# Editing an antibody against head decoration protein

The target was the head decoration protein from Enterobacteriaceae: MSFFENYGQTFSGRRGYVRDTVVAYVSDGVKQDELVKLSAAIPADLPVGSVVDTTGTLITTAADADYVVVEFAKAGSTAIVVANPYHTILKKSGLITNGVDVNSVVEQLQALHHSFADFATVALRTT

The starting antibody Fv, numbered sequentially along each chain, was: VH: QVQLQQSGPRLVRPSQTLSLTCAISGDSISKRHNVWSWIRQSPSRGLEWLGRTYYQSEWDNDYAVSVKSRITVNPDTSRNQFTLQLNSVTPEDTALYYCARLGGDKKDNQYDYWGQGTLVTVSS VL: QSALTQPASVSGSPGQSITISCTGTSSNIGSNNLVTWYQQHPDKAPKVLLYYVSRRASGVSSRFSGSKSGNTASLTISGLQAEDQADYHCSSYDLFSRWVFGGGTKLTVL

A model of the two together, with the target as the first chain:
Amino acid sequence: MSFFENYGQTFSGRRGYVRDTVVAYVSDGVKQDELVKLSAAIPADLPVGSVVDTTGTLITTAADADYVVVEFAKAGSTAIVVANPYHTILKKSGLITNGVDVNSVVEQLQALHHSFADFATVALRTT
Amino acid sequence: QVQLQQSGPRLVRPSQTLSLTCAISGDSISKRHNVWSWIRQSPSRGLEWLGRTYYQSEWDNDYAVSVKSRITVNPDTSRNQFTLQLNSVTPEDTALYYCARLGGDKKDNQYDYWGQGTLVTVSS
Amino acid sequence: QSALTQPASVSGSPGQSITISCTGTSSNIGSNNLVTWYQQHPDKAPKVLLYYVSRRASGVSSRFSGSKSGNTASLTISGLQAEDQADYHCSSYDLFSRWVFGGGTKLTVL
């Protein structure tokens, strides 16, 4: 039993469960995340799938959608971990849109280069 | 207003490296959500996306599978420009080469600004 | 071969409506709304007409409209005018190939 098997469930397994709520596929396991440093502390806990603006605040309109949170962020945090749009394919069903229409949020996120698997069945290529 | 100005040689010999430069004015190459790409056009293949460079906490690239082994796209932040290098060219690489920005004022995920185009001929 | 299929040419008379098709697959046009139409006049770079299937770029006439159904996107030009004579390209986003283009359609206004 490797070190990662004993600690992997604590570190990667829980991240896998929570992350898999909103992340379908990655094209690069190292580059899948972006750490965003914020000028002010986030005002609320951000579960995985939370859609926030550039300040880490839950959106109130689709036009404000910028980041998708991929690791739980505790209120008071000054950094959040979000999906890298160039290396992730997201699940529409995993988005937390704060009551904003999910289709409008998806359109905005796609304009920011996010990709979604929820639109159709896609066979990934092995190359 | 955003403008993309291309430069580089128009004639390249087979097996050599094709190099083109795209200078950006009215925008910053390192602005988040701006994606800087090379696209070529030929009568037989039409428009063909070749690759991109972008800044997302660090610089990164993606390349079309068809050229991935031969292509490099490099940003130059000090000159606000980016380059294309395509190694080991053949006559099939003869095309009109464009640089383009993916984005827009609302980051609308379309190629909204294009360079003037550079017709590159690969011939002995 | 282009990843998206367009007719090579189409023609129409002034005042007529014409439609240009763009057929892809379930992995591009069928999977997302990132369909863009470009107009290209001779010796000019492509210019965005429509994006997100049907949204007109700034300054584009309401004579240009777009739609999609299944794996096929369509550009419709109503009230055809002489200045509409150009090449028209569609594009989409493929989860594997990234940006893909149609082969282009030459529109002739008679």

Structures and outcomes were computed rather than measured, with each edit's effect inferred from how a structure prediction model scored the interface.

## Round 1: light Y93R

Light Y93, in CDR-L3, only grazed target S115. Replacing it with arginine was predicted to strengthen binding greatly, and this design became the incumbent.

The arginine hydrogen-bonded to the target backbone at Q110 and H114 and lay against target H113. Light L34 and F96 also gained packing, although light Y52 lost a hydrogen bond. Arginine's long reach and multiple donor groups probably let it engage backbone carbonyls that tyrosine had missed.

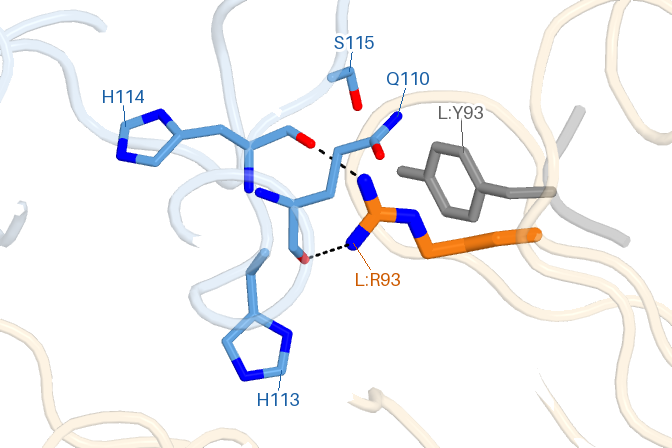
Light Y93R, with the old side chain in gray, the new one in orange, and target Q110, H113, H114 and S115 in blue. Dashes in these pictures mark polar contacts in a single prediction; the description keeps to bonds found in a majority of the models.

## Round 2: heavy Y54L

Heavy Y54, in CDR-H2, rested against target Y86. With leucine in its place, predicted affinity fell, and the edit was dropped.

Leucine still touched target Y86, but heavy S57 let go of target E34, and light R93 lost its bond to target Q110. The broad aromatic ring may have supported the surrounding contacts better than a small, branched side chain could.

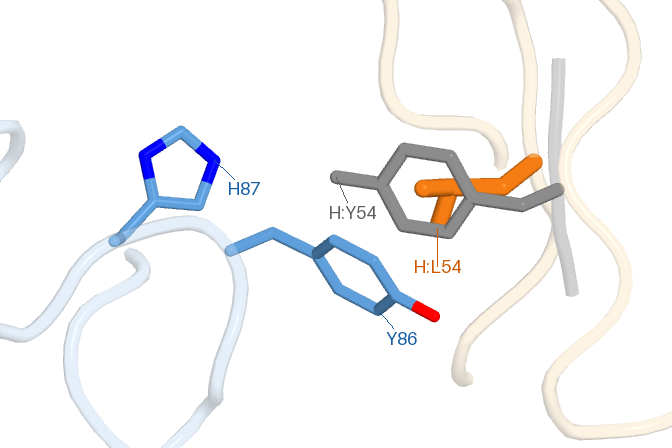
Heavy Y54L beside target Y86 and H87.

## Round 3: heavy V35E/light L34Y

Heavy V35, nestled against target Y86 and H113, became glutamate, while light L34, which touched target Q110, became tyrosine. The pair was far inferior to the incumbent by the score.

Both new residues made hydrogen bonds, the glutamate to target Y86 and H113 and the tyrosine to the backbone of target A111. However, heavy R32 lost its salt bridge to target E34, and heavy L102 came away from target H113. Burying a charge may have cost more than the new bonds repaid, though either edit could have been responsible.

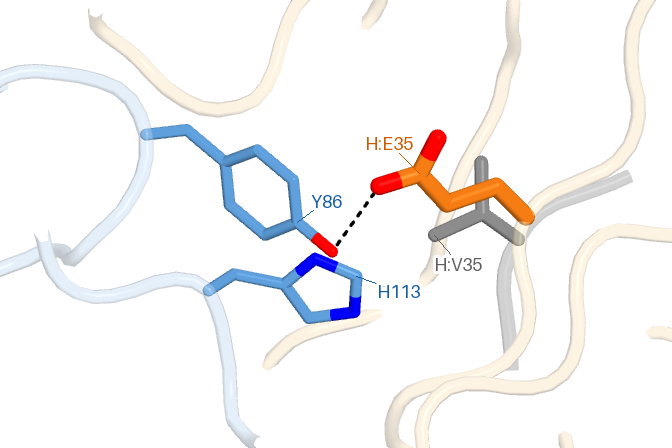
Heavy V35E with target Y86 and H113.

## Round 4: heavy V35K

The same CDR-H1 valine, packed against target Y86 and H113, was now changed alone, to lysine. Predicted affinity fell sharply.

The binder could not be placed reliably, so there were no new contacts to interpret. Together with round 3, the result suggested that this spot suits a compact, nonpolar side chain better than a longer one of either charge.

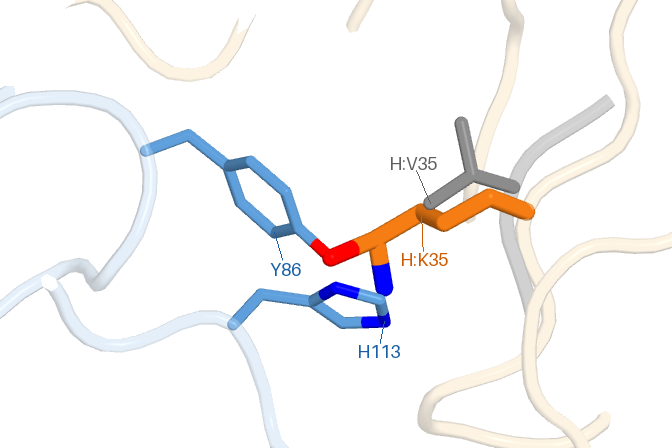
Heavy V35K with target Y86 and H113.

## Round 5: heavy G104H

Heavy G104, in CDR-H3, had only glancing contact with target A111, L112 and H113. Histidine there left predicted affinity about the same, and the incumbent stayed.

The new ring leaned on target L112, while heavy V35 lost contact with target H113. There seemed to be room for a side chain, but the gain and loss may have cancelled.

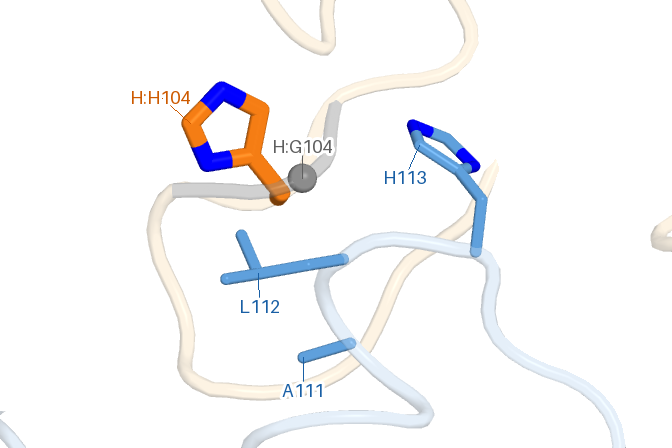
Heavy G104H near target A111, L112 and H113.

## Round 6: heavy G104A/light R93Y

Alanine replaced heavy G104 at the fringe of target A111 to H113, and light R93, bonded to the target backbone at Q110 and H114, reverted to tyrosine. The combination was predicted to weaken binding.

Alanine touched target L112, but tyrosine merely brushed target Y86 and S115, and the binder shifted. Given round 1, losing the arginine was the likelier cause, although alanine was never tested alone.

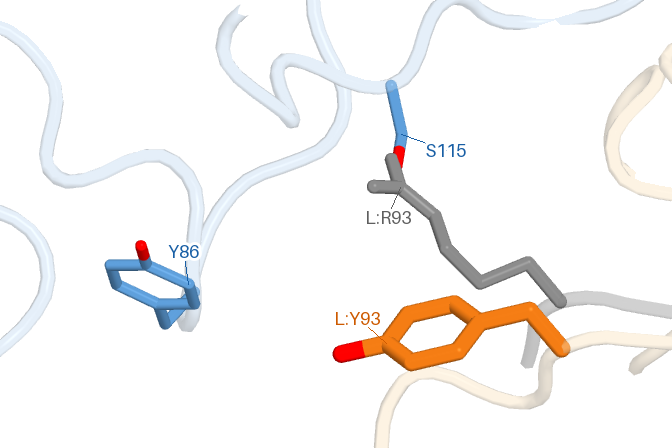
Light R93Y near target Y86 and S115, with the old binder overlaid on the new pose.

## Round 7: light S97Y

Light S97, a small CDR-L3 residue lying against target H113, was enlarged to tyrosine. The result was inferior by the score.

Tyrosine packed against target Y86 and H113 and hydrogen-bonded to the latter. Its neighbors, however, lost ground: light R93 gave up its bond to target Q110, and light F96 lifted off target S27 and H87. The extra bulk probably disturbed the loop's fit.

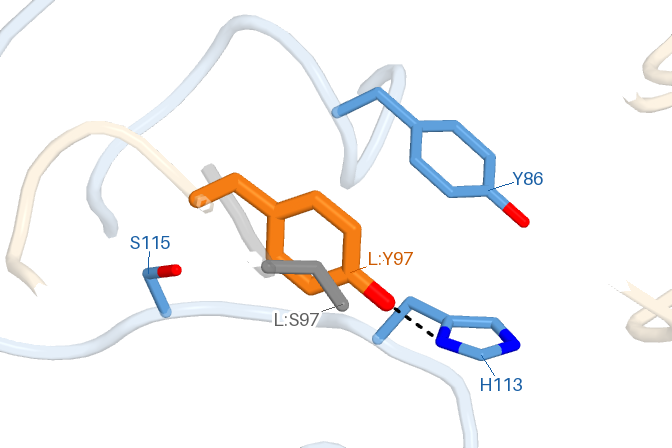
Light S97Y among target Y86, H113 and S115.

## Round 8: heavy D60T/light R93Y

Heavy D60 formed a salt bridge with target K31 and a hydrogen bond with target H87. It became threonine, while the backbone-binding light R93 became tyrosine. Predicted affinity dropped steeply.

Threonine scarcely reached target K31, and in a shifted pose the tyrosine bonded to the backbone of target Y86. Removing polar anchors from both chains plausibly compounded the damage, but their shares could not be separated.

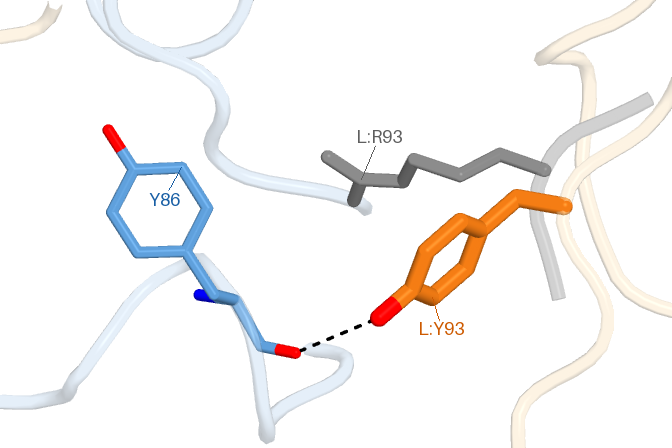
Light R93Y and target Y86, with the old binder overlaid on the new pose.

## Round 9: heavy Q56M/light R93Y

Heavy Q56 hydrogen-bonded to target E34 and also touched target P85 and Y86. Methionine replaced it, and tyrosine again replaced light R93 beside target H113. By the score, this design was far inferior.

Methionine kept the packing and extended it to target N84, but lost the hydrogen bond. The pose moved, heavy S57 also released target E34, and the tyrosine bonded to the backbone of target Y86. Added nonpolar contact apparently could not offset the polar contacts lost at both sites.

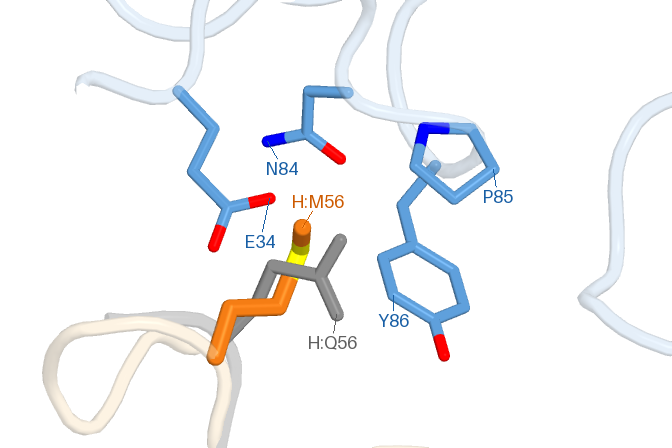
Heavy Q56M with target E34, N84, P85 and Y86.

## Round 10: light R93Y/light S97G

Light R93 and S97, which both pressed against target H113, became tyrosine and glycine. Together the edits were predicted to weaken binding greatly.

Tyrosine bonded to the backbone of target Y86, and glycine made little contact. The binder moved, giving heavy N61 and D62 new links to target K31, but heavy V35 left target H113. Those new links seemed a poor trade for the grip around that histidine.

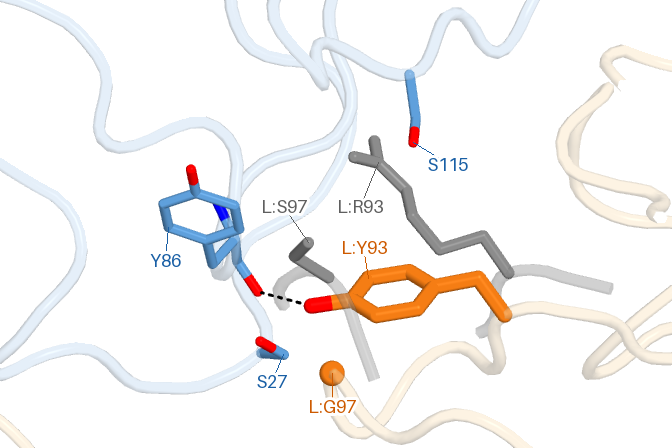
Light R93Y/light S97G near target S27, Y86 and S115, with the old binder overlaid on the new pose.

## Round 11: light R93K

Lysine was tried in place of light R93, keeping the positive charge of the residue that held the target backbone at Q110 and H114. Predicted affinity fell.

Lysine bonded to target S115 instead, the pose shifted, and heavy R32 lost its salt bridge to target E34. Charge alone thus appeared insufficient. Arginine's flat guanidinium group can span separate acceptors in a way that lysine's amine probably could not match here.

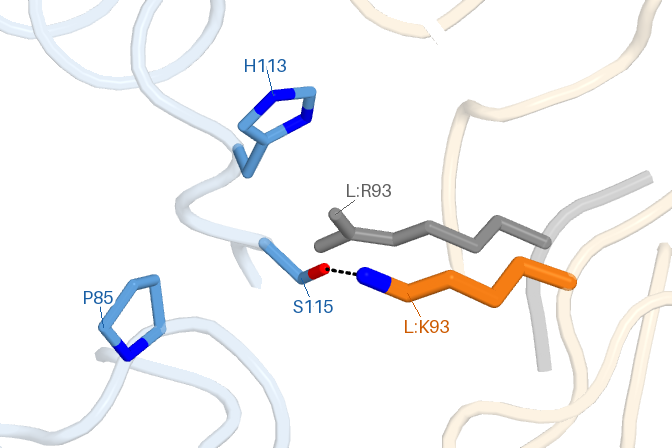
Light R93K near target P85, H113 and S115, with the old binder overlaid on the new pose.

## Round 12: heavy Q56L/light R93Y

Leucine replaced heavy Q56, a hydrogen-bond partner of target E34, and tyrosine replaced light R93, the partner of target Q110 and H114. The design proved inferior by the score.

In the altered pose, leucine touched target E34 and Y86 without a hydrogen bond, and tyrosine hardly engaged the target. Lost polar contacts were again a likely cause, though the contacts did not explain why the drop was smaller than in round 9.

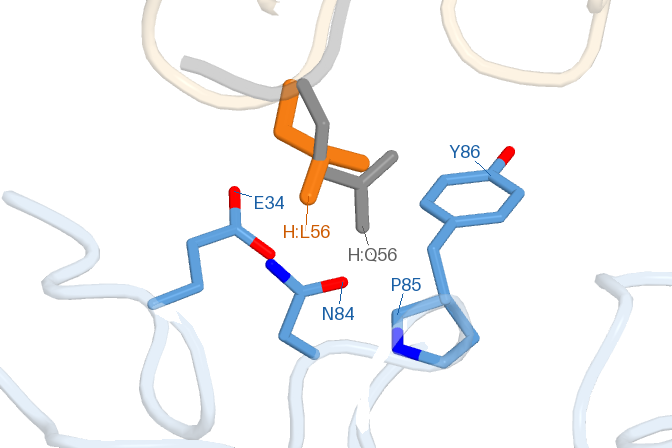
Heavy Q56L with target E34, N84, P85 and Y86.

## Round 13: heavy Q56L/light S97G

This round paired leucine at heavy Q56, which had bonded to target E34, with glycine at light S97, which had touched target H113. Binding was predicted to weaken.

Leucine lay against target E34, N84 and Y86, while glycine only skimmed target S27 and Y86. The binder shifted, and light R93 lost its bond to target Q110. A missing hydrogen-bond donor or a looser CDR-L3 could each have contributed.

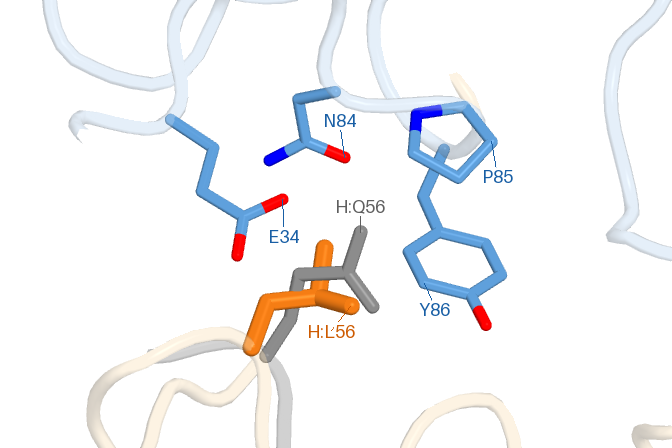
Heavy Q56L beside target E34, N84, P85 and Y86.

## Round 14: heavy Y54L/heavy Q56R

Heavy Y54 and Q56 both touched target Y86, and the glutamine also bonded to target E34. Changing them to leucine and arginine lowered predicted affinity.

Both kept contact with target Y86, and the new arginine formed a salt bridge with target E34. Heavy R32 lost its own bridge to that glutamate, however, so one may simply have displaced the other. The leucine had already been unfavorable alone, leaving the arginine's effect uncertain.

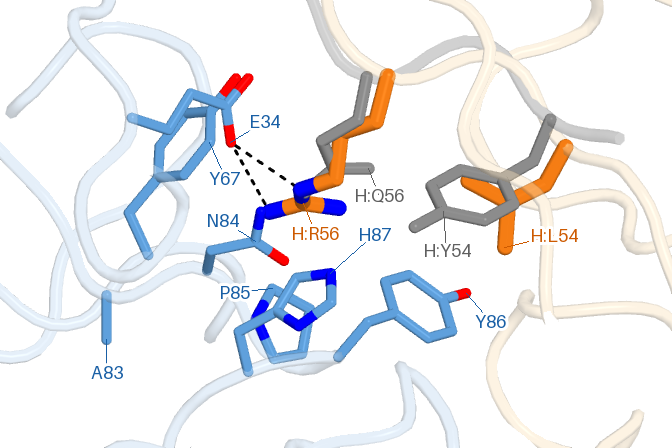
Heavy Y54L/heavy Q56R with target residues including E34, Y67, P85 and Y86.

## Round 15: light R93K/light S97G

Light R93 and S97, both in contact with target H113, became lysine and glycine. The score rated this design inferior to the incumbent.

Lysine bonded to target S115 and the backbone of target H113, while glycine contributed little contact. As the pose changed, light L34 left target Q110 and light F96 left target Y25. As in round 11, lysine seemed unable to hold the arrangement that arginine supported.

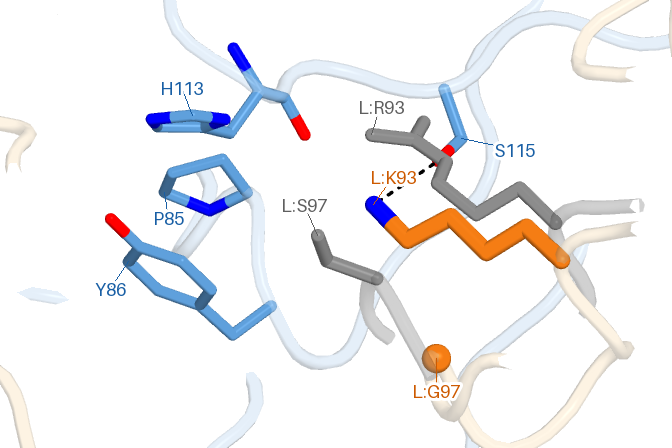
Light R93K/light S97G near target P85, Y86, H113 and S115, with the old binder overlaid on the new pose.

## Round 16: heavy K106R/light L95F

In the incumbent, heavy K106 just brushed target A111, and light L95 just brushed target I89. They became arginine and phenylalanine. Predicted affinity rose, and this design took over as the incumbent.

The arginine hydrogen-bonded to the backbone of target A63 and lay along target D64 and Q108. Phenylalanine settled against target I89 and S115, and light N32 gained contact with target F119. Both larger side chains appeared to fill underused space, though neither was tested alone.

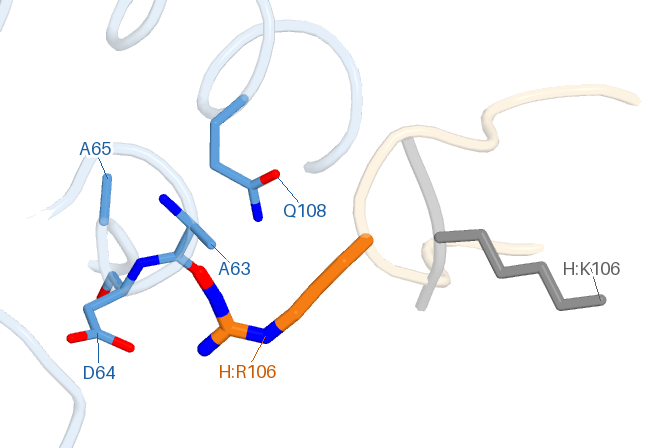
Heavy K106R with target A63, D64, A65 and Q108.

## Round 17: light F95L/light S97G

Light F95, resting on target I89 and S115, reverted to leucine. Light S97, which now touched target Y86 and hydrogen-bonded to target H113, became glycine. The pair was predicted to weaken binding severely and was discarded.

The binder shifted, leucine moved to target Y25 and L124, and glycine was left with almost no contact. Heavy D60 and N109 also lost hydrogen bonds. Trimming both side chains probably deprived CDR-L3 of support that helped seat the whole Fv.

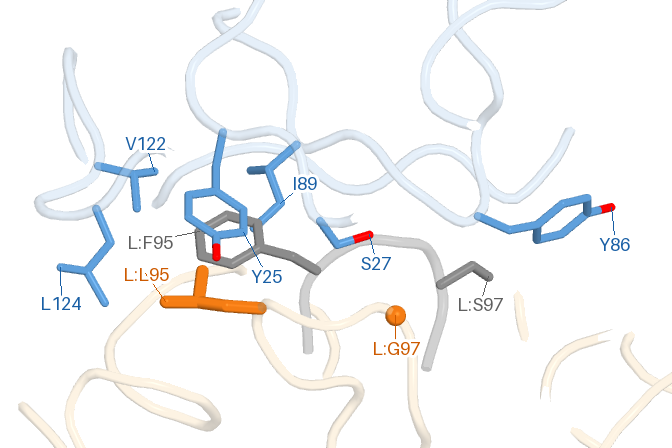
Light F95L/light S97G near target Y25, S27, Y86, I89 and L124, with the old binder overlaid on the new pose.

## What the predictions favored

The best design came from round 16. It carried light Y93R/heavy K106R/light L95F and was far superior to the start by the score, with a confidently predicted interface.

Its sequence was: VH: QVQLQQSGPRLVRPSQTLSLTCAISGDSISKRHNVWSWIRQSPSRGLEWLGRTYYQSEWDNDYAVSVKSRITVNPDTSRNQFTLQLNSVTPEDTALYYCARLGGDRKDNQYDYWGQGTLVTVSS VL: QSALTQPASVSGSPGQSITISCTGTSSNIGSNNLVTWYQQHPDKAPKVLLYYVSRRASGVSSRFSGSKSGNTASLTISGLQAEDQADYHCSSRDFFSRWVFGGGTKLTVL

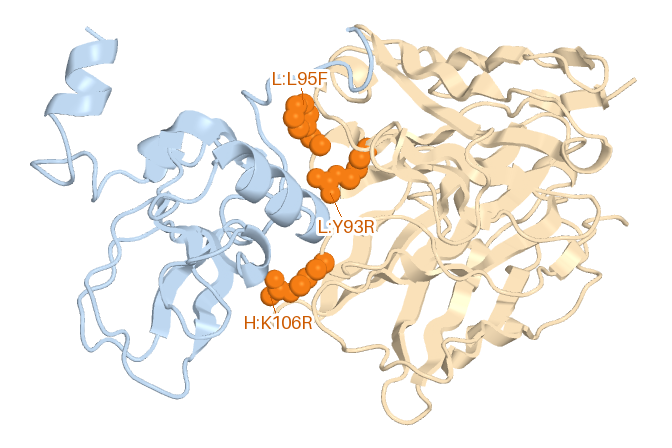
The final complex, with the target in pale blue, the binder in pale orange, and side chains that differ from the start as orange spheres.

Above all, the predictions favored arginine at light 93, bonding to the target backbone at Q110 and H114 and packing against target H113. Neither tyrosine nor lysine matched it. Nearby, they favored a small, polar serine at light 97 and a compact, nonpolar valine at heavy 35, close to target Y86 and H113. Light F96, never edited, spread its ring across target Y25, S27 and Y86 to I89.

Phenylalanine at light 95, against target I89, and arginine at heavy 106, reaching target A63 and D64, were favored as a pair. In CDR-H2, tyrosine was preferred to leucine at heavy 54, against target Y86. A hydrogen-bond donor at heavy 56 for target E34 and an acid at heavy 60 for target K31 also looked worth keeping, though that evidence came only from combined edits.

The predictions argued against charge at heavy 35, bulk at light 97 and, in every combination tried, glycine at light 97. Several inferior designs made attractive new contacts while losing others elsewhere, so an edit against this target is best judged by what happens across the whole interface.